The target is a type II toxin-antitoxin system RelE/ParE family toxin.

Target sequence: MNQITFTRRALRDIKKLSLESQHRTELTIDALFDDVRAGDSLHGKWEGYWKLRAGDYRIIYLIKDESHVEIQYVRHRRKAYQRR

Starting nanobody, numbered sequentially along the chain: QVQLVESGGGLVQAGGSLRLSCAASGFTVNDYTMYWYRQAPGKEREWVAAIPPGTDITEYADSVKGRFTISRDNAKNTVYLQMNSLKPEDTAVYYCYVLIDEMYWGQGTQVTVSA

Folding the sequences together gives this model.
């Protein structure tokens, strides 16, 4: 079972979502308990980051080690890559 | 340390009622959105209900609207799921869930609804 931790920004981002988006996002993150590579790796200036898709939102995370991921932030798909 | 302990599950006939409880420790239930989820055999875990902090504005999955009610008793630090008009399709393990600094799940309580 992998460890999933959250940055303070990620927690704030999730709390601002509608309840529908919150539970969808949190269910999507739950997949990382079984597979830290369940998302897609990012490239370019986002090299080393990974993403999951939850409807219109993107969940950006880092793989800290083979059994630990840290959720960095959750943003609307059009804004997810504008800043770190 | 955060703990969630579900109870109140059991075997009930279709059309019956059950009340599930989620006793919480290590945090105050009124400070966070509290959720109920369920998982039937061979199916993915699905959201059932949510109650946000400090409000009576609750939300439900379409499949349970009008039949299930989530509520909170702050004095007991406990969240409830009142389940009425139960159907065989409601048969599942029911989980209490909260996101604080990490994702916390209870161990679940089995609800079985017979025809």
């Amino acid at each position: 079972m992998n460890q999933i931790t959250f940055t303070r920004r990620a927690l704030r981002d999730i709390k601002k979502l509608s309840l529908e988006s919150q539970h969808r996002t949190e269910l999507t993150i739950d997949a990382l308990f079984d597979d830290v590579r369940a998302g897609d790796s990012l490239h370019g200036k986002w090299e080393g980051y990974w993403k999951l898709r939850a409807g219109d939102y993107r969940i950006i995370y880092l793989i800290k080690d083979e059994s630990h991921v840290e959720i960095q932030y959750v943003r609307h798909r059009r804004k997810a890559y504008q800043r770190r | 340390q955060v703990q969630l302990v579900e109870s109140g599950g059991g075997l009930v006939q279709a059309g019956g009622s059950l009340r599930l409880s989620c006793a919480a420790s290590g945090f105050t239930v009124n400070d966070y959105t509290m959720y109920w989820y369920r998982q039937a055999p061979g199916k993915e875990r699905e959201w059932v209900a949510a109650i946000p902090p400090g409000t009576d504005i609750t939300e439900y999955a379409d499949s349970v609207k009008g039949r299930f009610t989530i509520s909170r008793d702050n004095a007991k630090n406990t969240v409830y799921l009142q389940m009425n008009s139960l159907k065989p399709e409601d048969t599942a393990v029911y989980y209490c869930y909260v996101l604080i600094d990490e994702m916390y799940w209870g161990q679940g309580t089995q609800v079985t609804v017979s025809a």

All structures and outcomes here come from predictions of the interface, and none rests on a measured affinity.

The first step is N30G, in the binder's CDR1, and the predicted effect is neutral. Neither asparagine nor glycine makes steady contact with the target, so the starting design remains the incumbent.

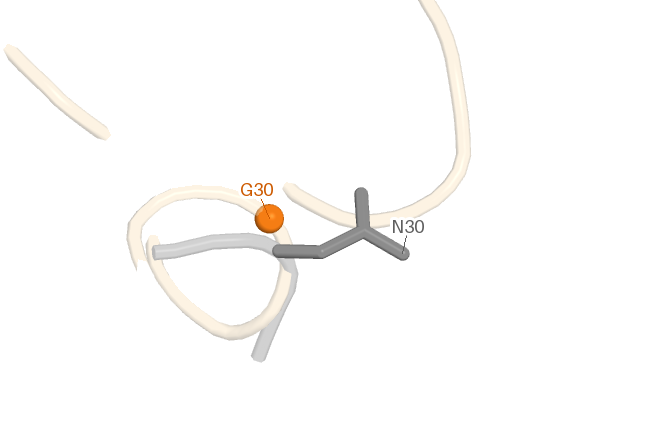
N30G, with no target residue near enough to draw; close-ups show old side chains in gray, new ones in orange and target residues in blue. The close-ups each come from a single predicted structure, whose polar contacts are dashed; the text follows the consensus of the predictions, so the two can differ.

Y35Q, also in CDR1, has a positive predicted effect and becomes the incumbent. Tyrosine hydrogen-bonds to target Q22 and E26 and rests against H23. Glutamine keeps only the bond to E26, and binder Y97 loses its own bond to that residue. The contacts do not explain the gain, though a slimmer polar side chain may fit more easily against the target helix.

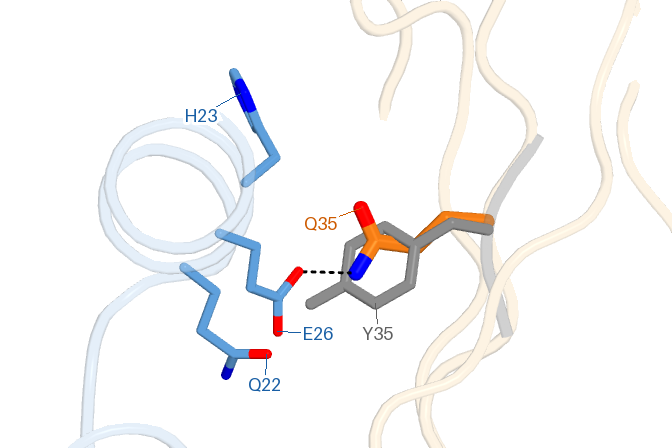
Y35Q with target Q22, H23 and E26.

For E102Y with M103R, in CDR3, the predicted effect is strongly negative, and both are dropped. Binder E102 only grazes target I4 and F6, and tyrosine finds no steady contact. M103 lies against target F6, E26, I29, D30 and F33; arginine keeps F6 and forms salt bridges with E26 and D30, but gives up I29 and F33. Binder Y97 regains its bond to target E26, while Q35 loses its own and R45 leaves target L27. The salt bridges may be poor compensation for hydrophobic packing, although neither substitution is tested alone.

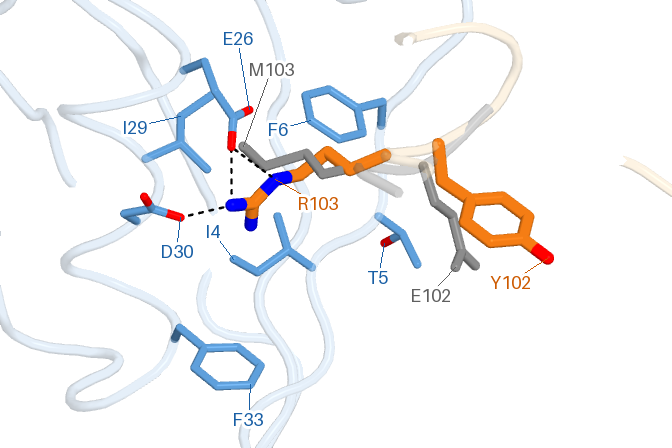
E102Y and M103R with target I4, T5, F6, E26, I29, D30 and F33.

The next step, P52A in CDR2, is positive in the prediction and is carried forward. Alanine sits against target L19 as proline did, while binder T33 gains a hydrogen bond to target Q22 and Y97 recovers its bond to target E26. Removing the proline ring may let the binder settle more comfortably.

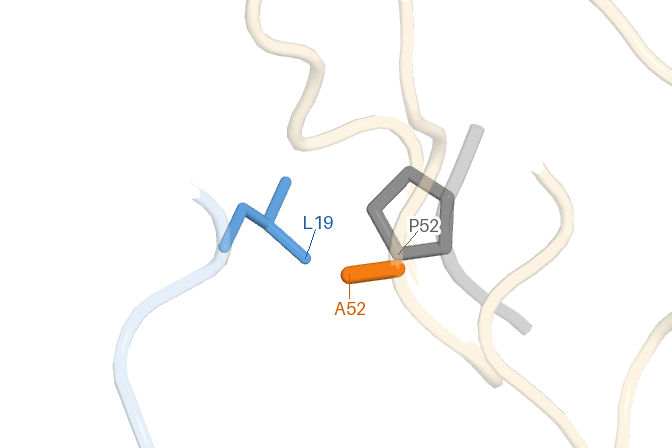
P52A with target L19.

Y97H and M103I together, both in CDR3, have a strongly negative predicted effect and are discarded. Histidine preserves the tyrosine's hydrogen bond and packing with target E26. Isoleucine keeps target F6 but loses E26, D30 and F33. Its shorter, branched side chain is the likelier cause, though the pairing leaves that open.

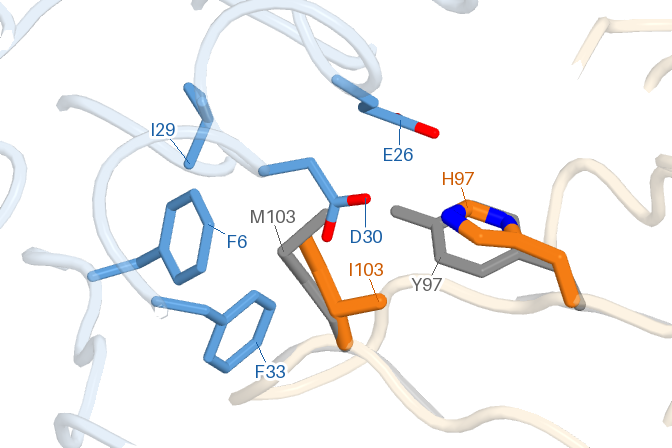
Y97H and M103I with target F6, E26, I29, D30 and F33.

With L99N in CDR3, the predicted effect is strongly negative, so leucine stays. It nestles among target F6, L11, I14 and E26, whereas asparagine touches only F6. A polar amide is probably a poor match for this largely hydrophobic patch.

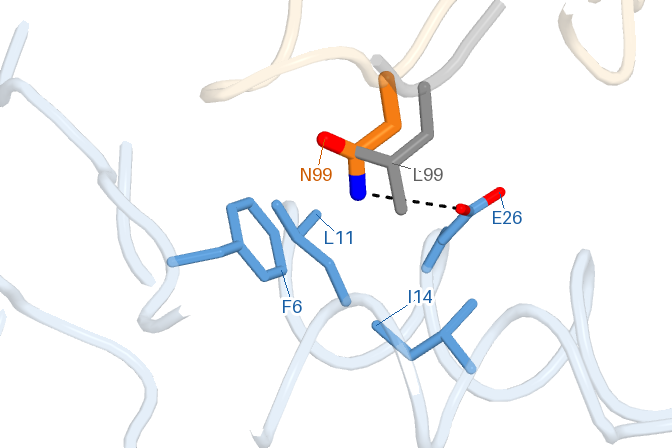
L99N with target F6, L11, I14 and E26.

L99Y also has a strongly negative predicted effect and is rejected. The variant cannot be placed confidently on the target, so its contacts are unknown. Taken with the asparagine result, this suggests a site that needs a nonpolar side chain of about leucine's size.

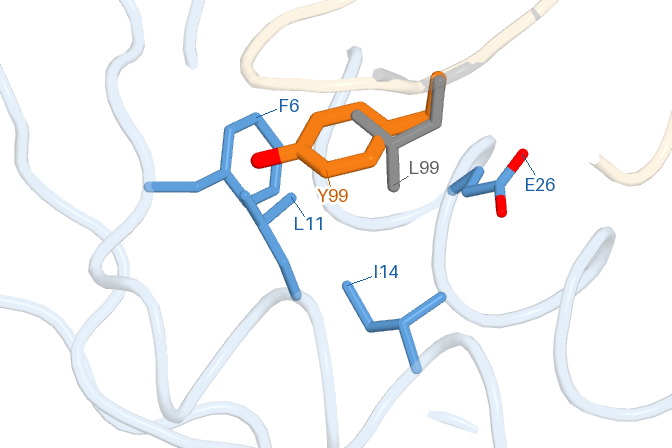
L99Y laid onto the incumbent's pose, with target F6, L11, I14 and E26.

Pairing D31Y in CDR1 with A50D in CDR2 gives a strongly negative predicted effect, and the incumbent stands. Binder D31 only brushes target K15, and A50 rests on target L19; the variant yields no reliable pose. A charge beside that leucine could be costly, but the tyrosine may share the blame.

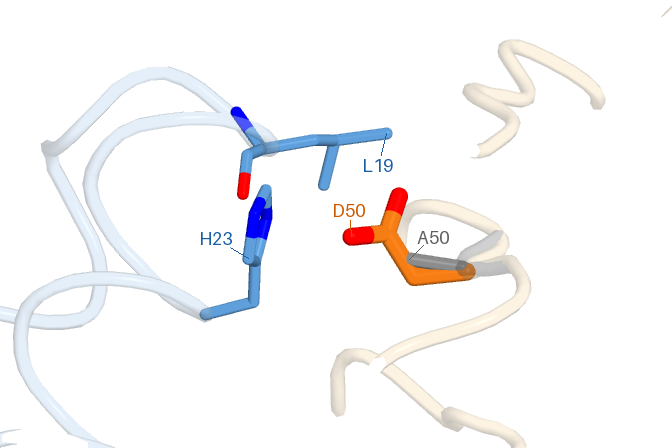
A50D laid onto the incumbent's pose, with target L19 and H23.

For A50I with P53D, both in CDR2, the predicted effect is positive, and the pair joins the incumbent. Isoleucine offers target L19 a larger nonpolar surface than alanine did. Aspartate forms a salt bridge with target K15, where proline had no steady contact. Elsewhere, binder Q35 gains packing on target H23, Y37 a hydrogen bond to the H23 backbone, and W105 one to target D30, while binder T33 loses its bond to target Q22. Both substitutions make chemical sense, and the credit cannot be divided.

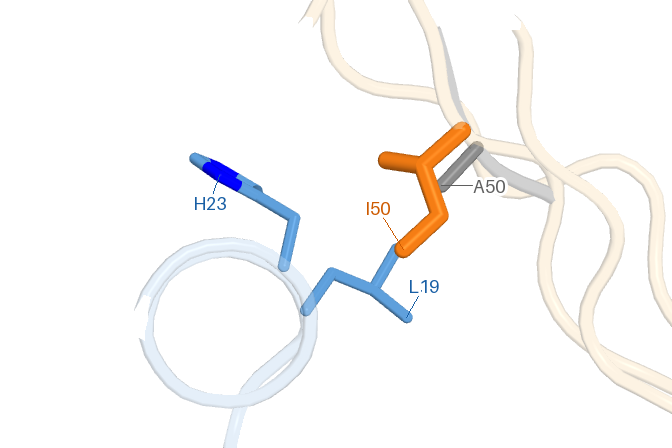
A50I with target L19 and H23.

M103D, in CDR3, is strongly negative in the prediction and is not kept. Methionine spans target F6, E26, I29, D30 and F33, while the aspartate variant has no dependable pose. A short acidic side chain would probably leave the hydrophobic residues uncovered and be repelled by target E26 and D30.

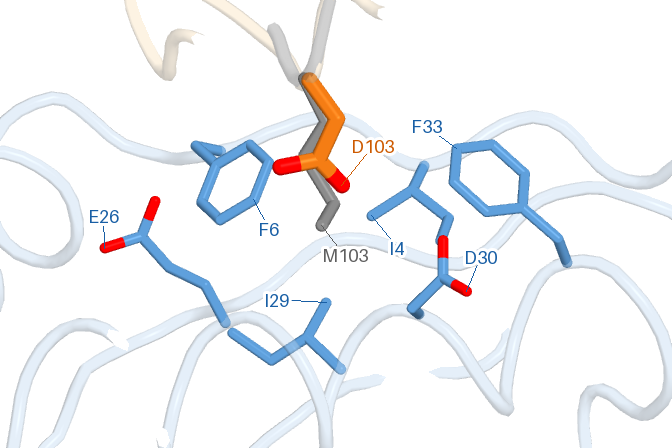
M103D laid onto the incumbent's pose, with target I4, F6, E26, I29, D30 and F33.

The predicted effect of I50K in CDR2 with E102W in CDR3 is strongly negative, leaving the incumbent unchanged. Binder I50 lies against target L19 and E102 skims target I4 and F6, but the variant cannot be positioned with confidence. Charge at binder position 50 and aromatic bulk at 102 are both plausible causes, and neither is isolated.

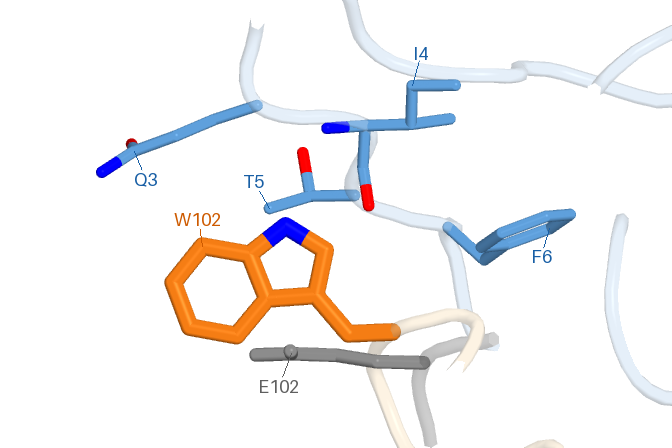
E102W with target Q3, I4, T5 and F6.

A52G, in CDR2, has a neutral predicted effect, and alanine is retained. Glycine nearly loses touch with target L19, while binder T33 gains a hydrogen bond to target Q22 and I50 reaches target H23. These changes may offset one another.

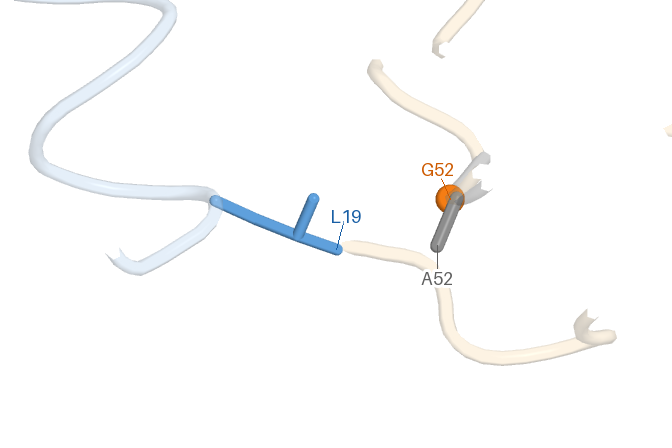
A52G with target L19.

With D31N in CDR1, the prediction is essentially unchanged, and the incumbent holds. Both side chains only graze target K15, so the charge here seems to contribute little.

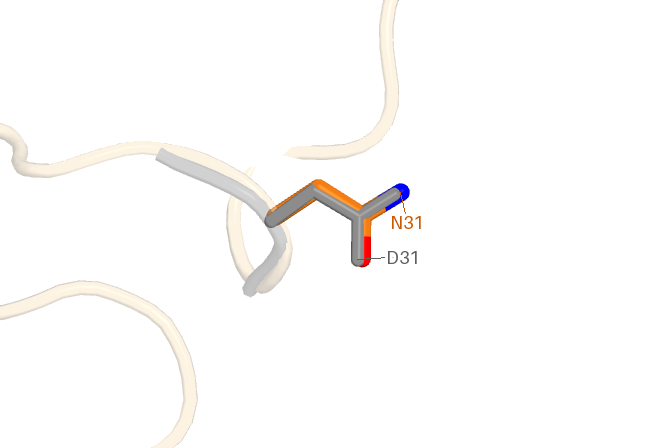
D31N, with no target residue near enough to draw.

Combining D31E in CDR1 with E59K in CDR2 is likewise neutral in the prediction, and neither is adopted. Binder residue 31 stays at the fringe of target K15. At position 59, lysine leans on target L19 as glutamate did, suggesting that this contact uses the side chain's hydrocarbon stem and tolerates either charge.

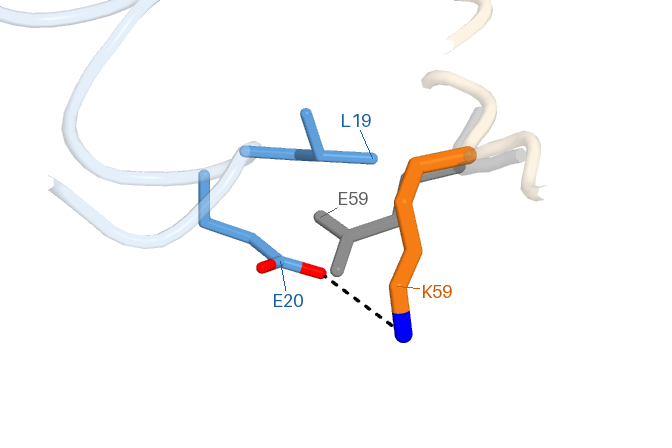
E59K with target L19 and E20.

Q35Y restores the original CDR1 residue, and its predicted effect is strongly negative, so glutamine stays. Tyrosine keeps glutamine's contact with target H23 and hydrogen bond to E26, adding a bond to Q22 and packing on E26. However, binder R45 loses a salt bridge with target D30. The ring may shift the binder at a cost elsewhere; in both comparisons at this position, the residue with more local contacts fares worse.

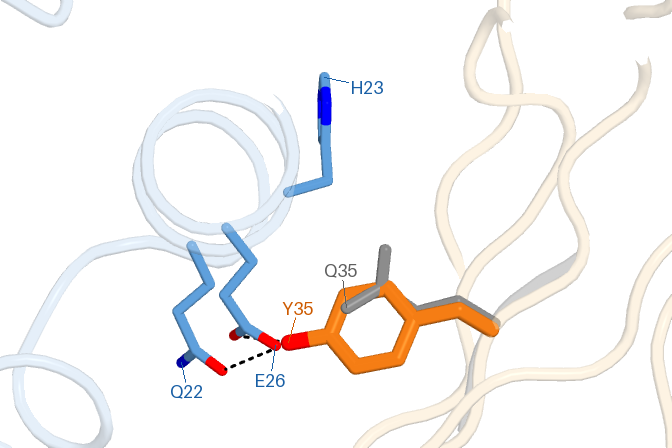
Q35Y with target Q22, H23 and E26.

For T33A, in CDR1, the predicted effect is negligible, and threonine is kept. It lightly touches target L19 and Q22, and alanine brushes only Q22, so little appears to depend on this side chain.

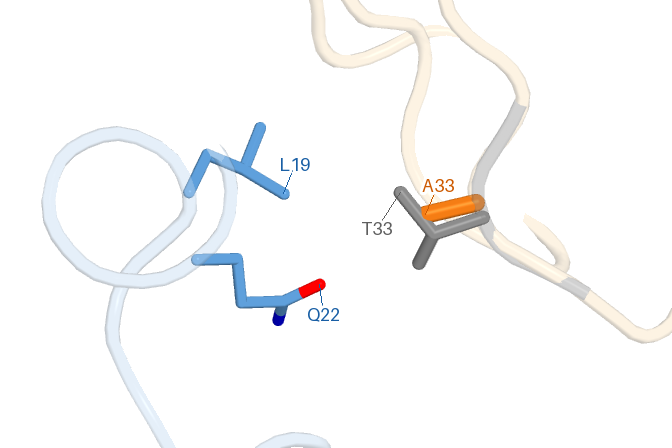
T33A with target L19 and Q22.

I57Y, in CDR2, comes out neutral in the prediction and is not carried forward. Tyrosine settles against target L19, which isoleucine hardly reaches, but binder Q35 loses contact with target H23. The gain and the loss may cancel.

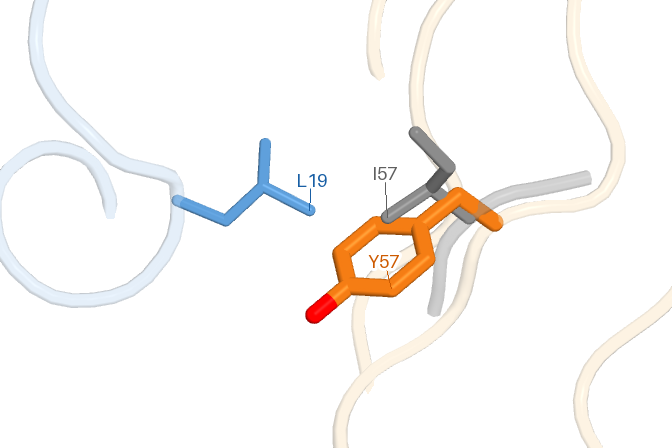
I57Y with target L19.

D101W, in CDR3, has no appreciable predicted effect, and the incumbent stays. Like aspartate, tryptophan merely skirts target F6 and L11, so its large ring adds no real packing.

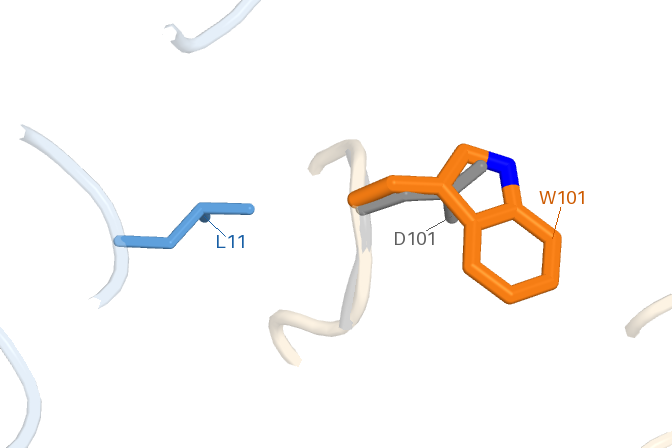
D101W with target L11.

The best design overall carries Y35Q, A50I, P52A and P53D. Its predicted interface is confident and far better than that of the starting design.

Final sequence: QVQLVESGGGLVQAGGSLRLSCAASGFTVNDYTMQWYRQAPGKEREWVAIIADGTDITEYADSVKGRFTISRDNAKNTVYLQMNSLKPEDTAVYYCYVLIDEMYWGQGTQVTVSA

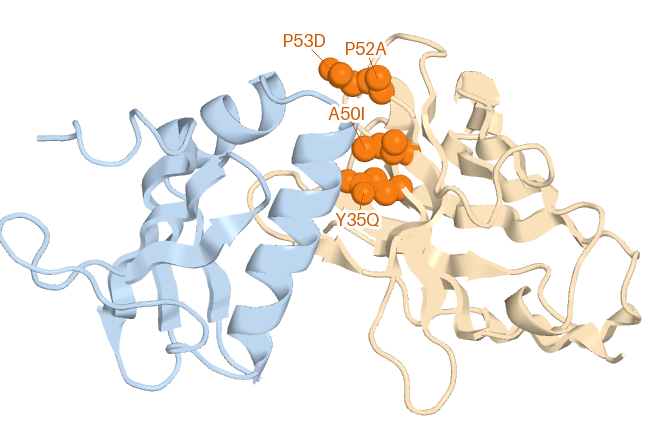
The final complex, with the target in pale blue, the binder in pale orange and the side chains that differ from the start as orange spheres.

Against this target, the predictions favor nonpolar side chains of the right shape in CDR3: leucine at binder position 99 for target F6, L11 and I14, and a long, flexible methionine at 103 for target F6, I29 and F33. In CDR2, they favor alanine over proline at 52, and the combination of isoleucine at 50, against target L19, with aspartate at 53, opposite target K15.

The polar part of the modelled interface favors glutamine at binder position 35, which joins Y97 in hydrogen bonding to target E26. Binder framework residues, never varied here, complete the site: Y37 and W47 meet target H23, Y37 and R45 cover target L27, and R45 and W105 engage target D30.

The predictions argue against asparagine or tyrosine at binder position 99, aspartate at 103 and tyrosine at 35. Arginine or isoleucine at 103, histidine at 97, charge at 50, tyrosine at 31 and aromatics at 102 are also suspect, though each appears only in a paired step. The other substitutions tried at binder positions 30, 31, 33, 57, 59 and 101 make little predicted difference.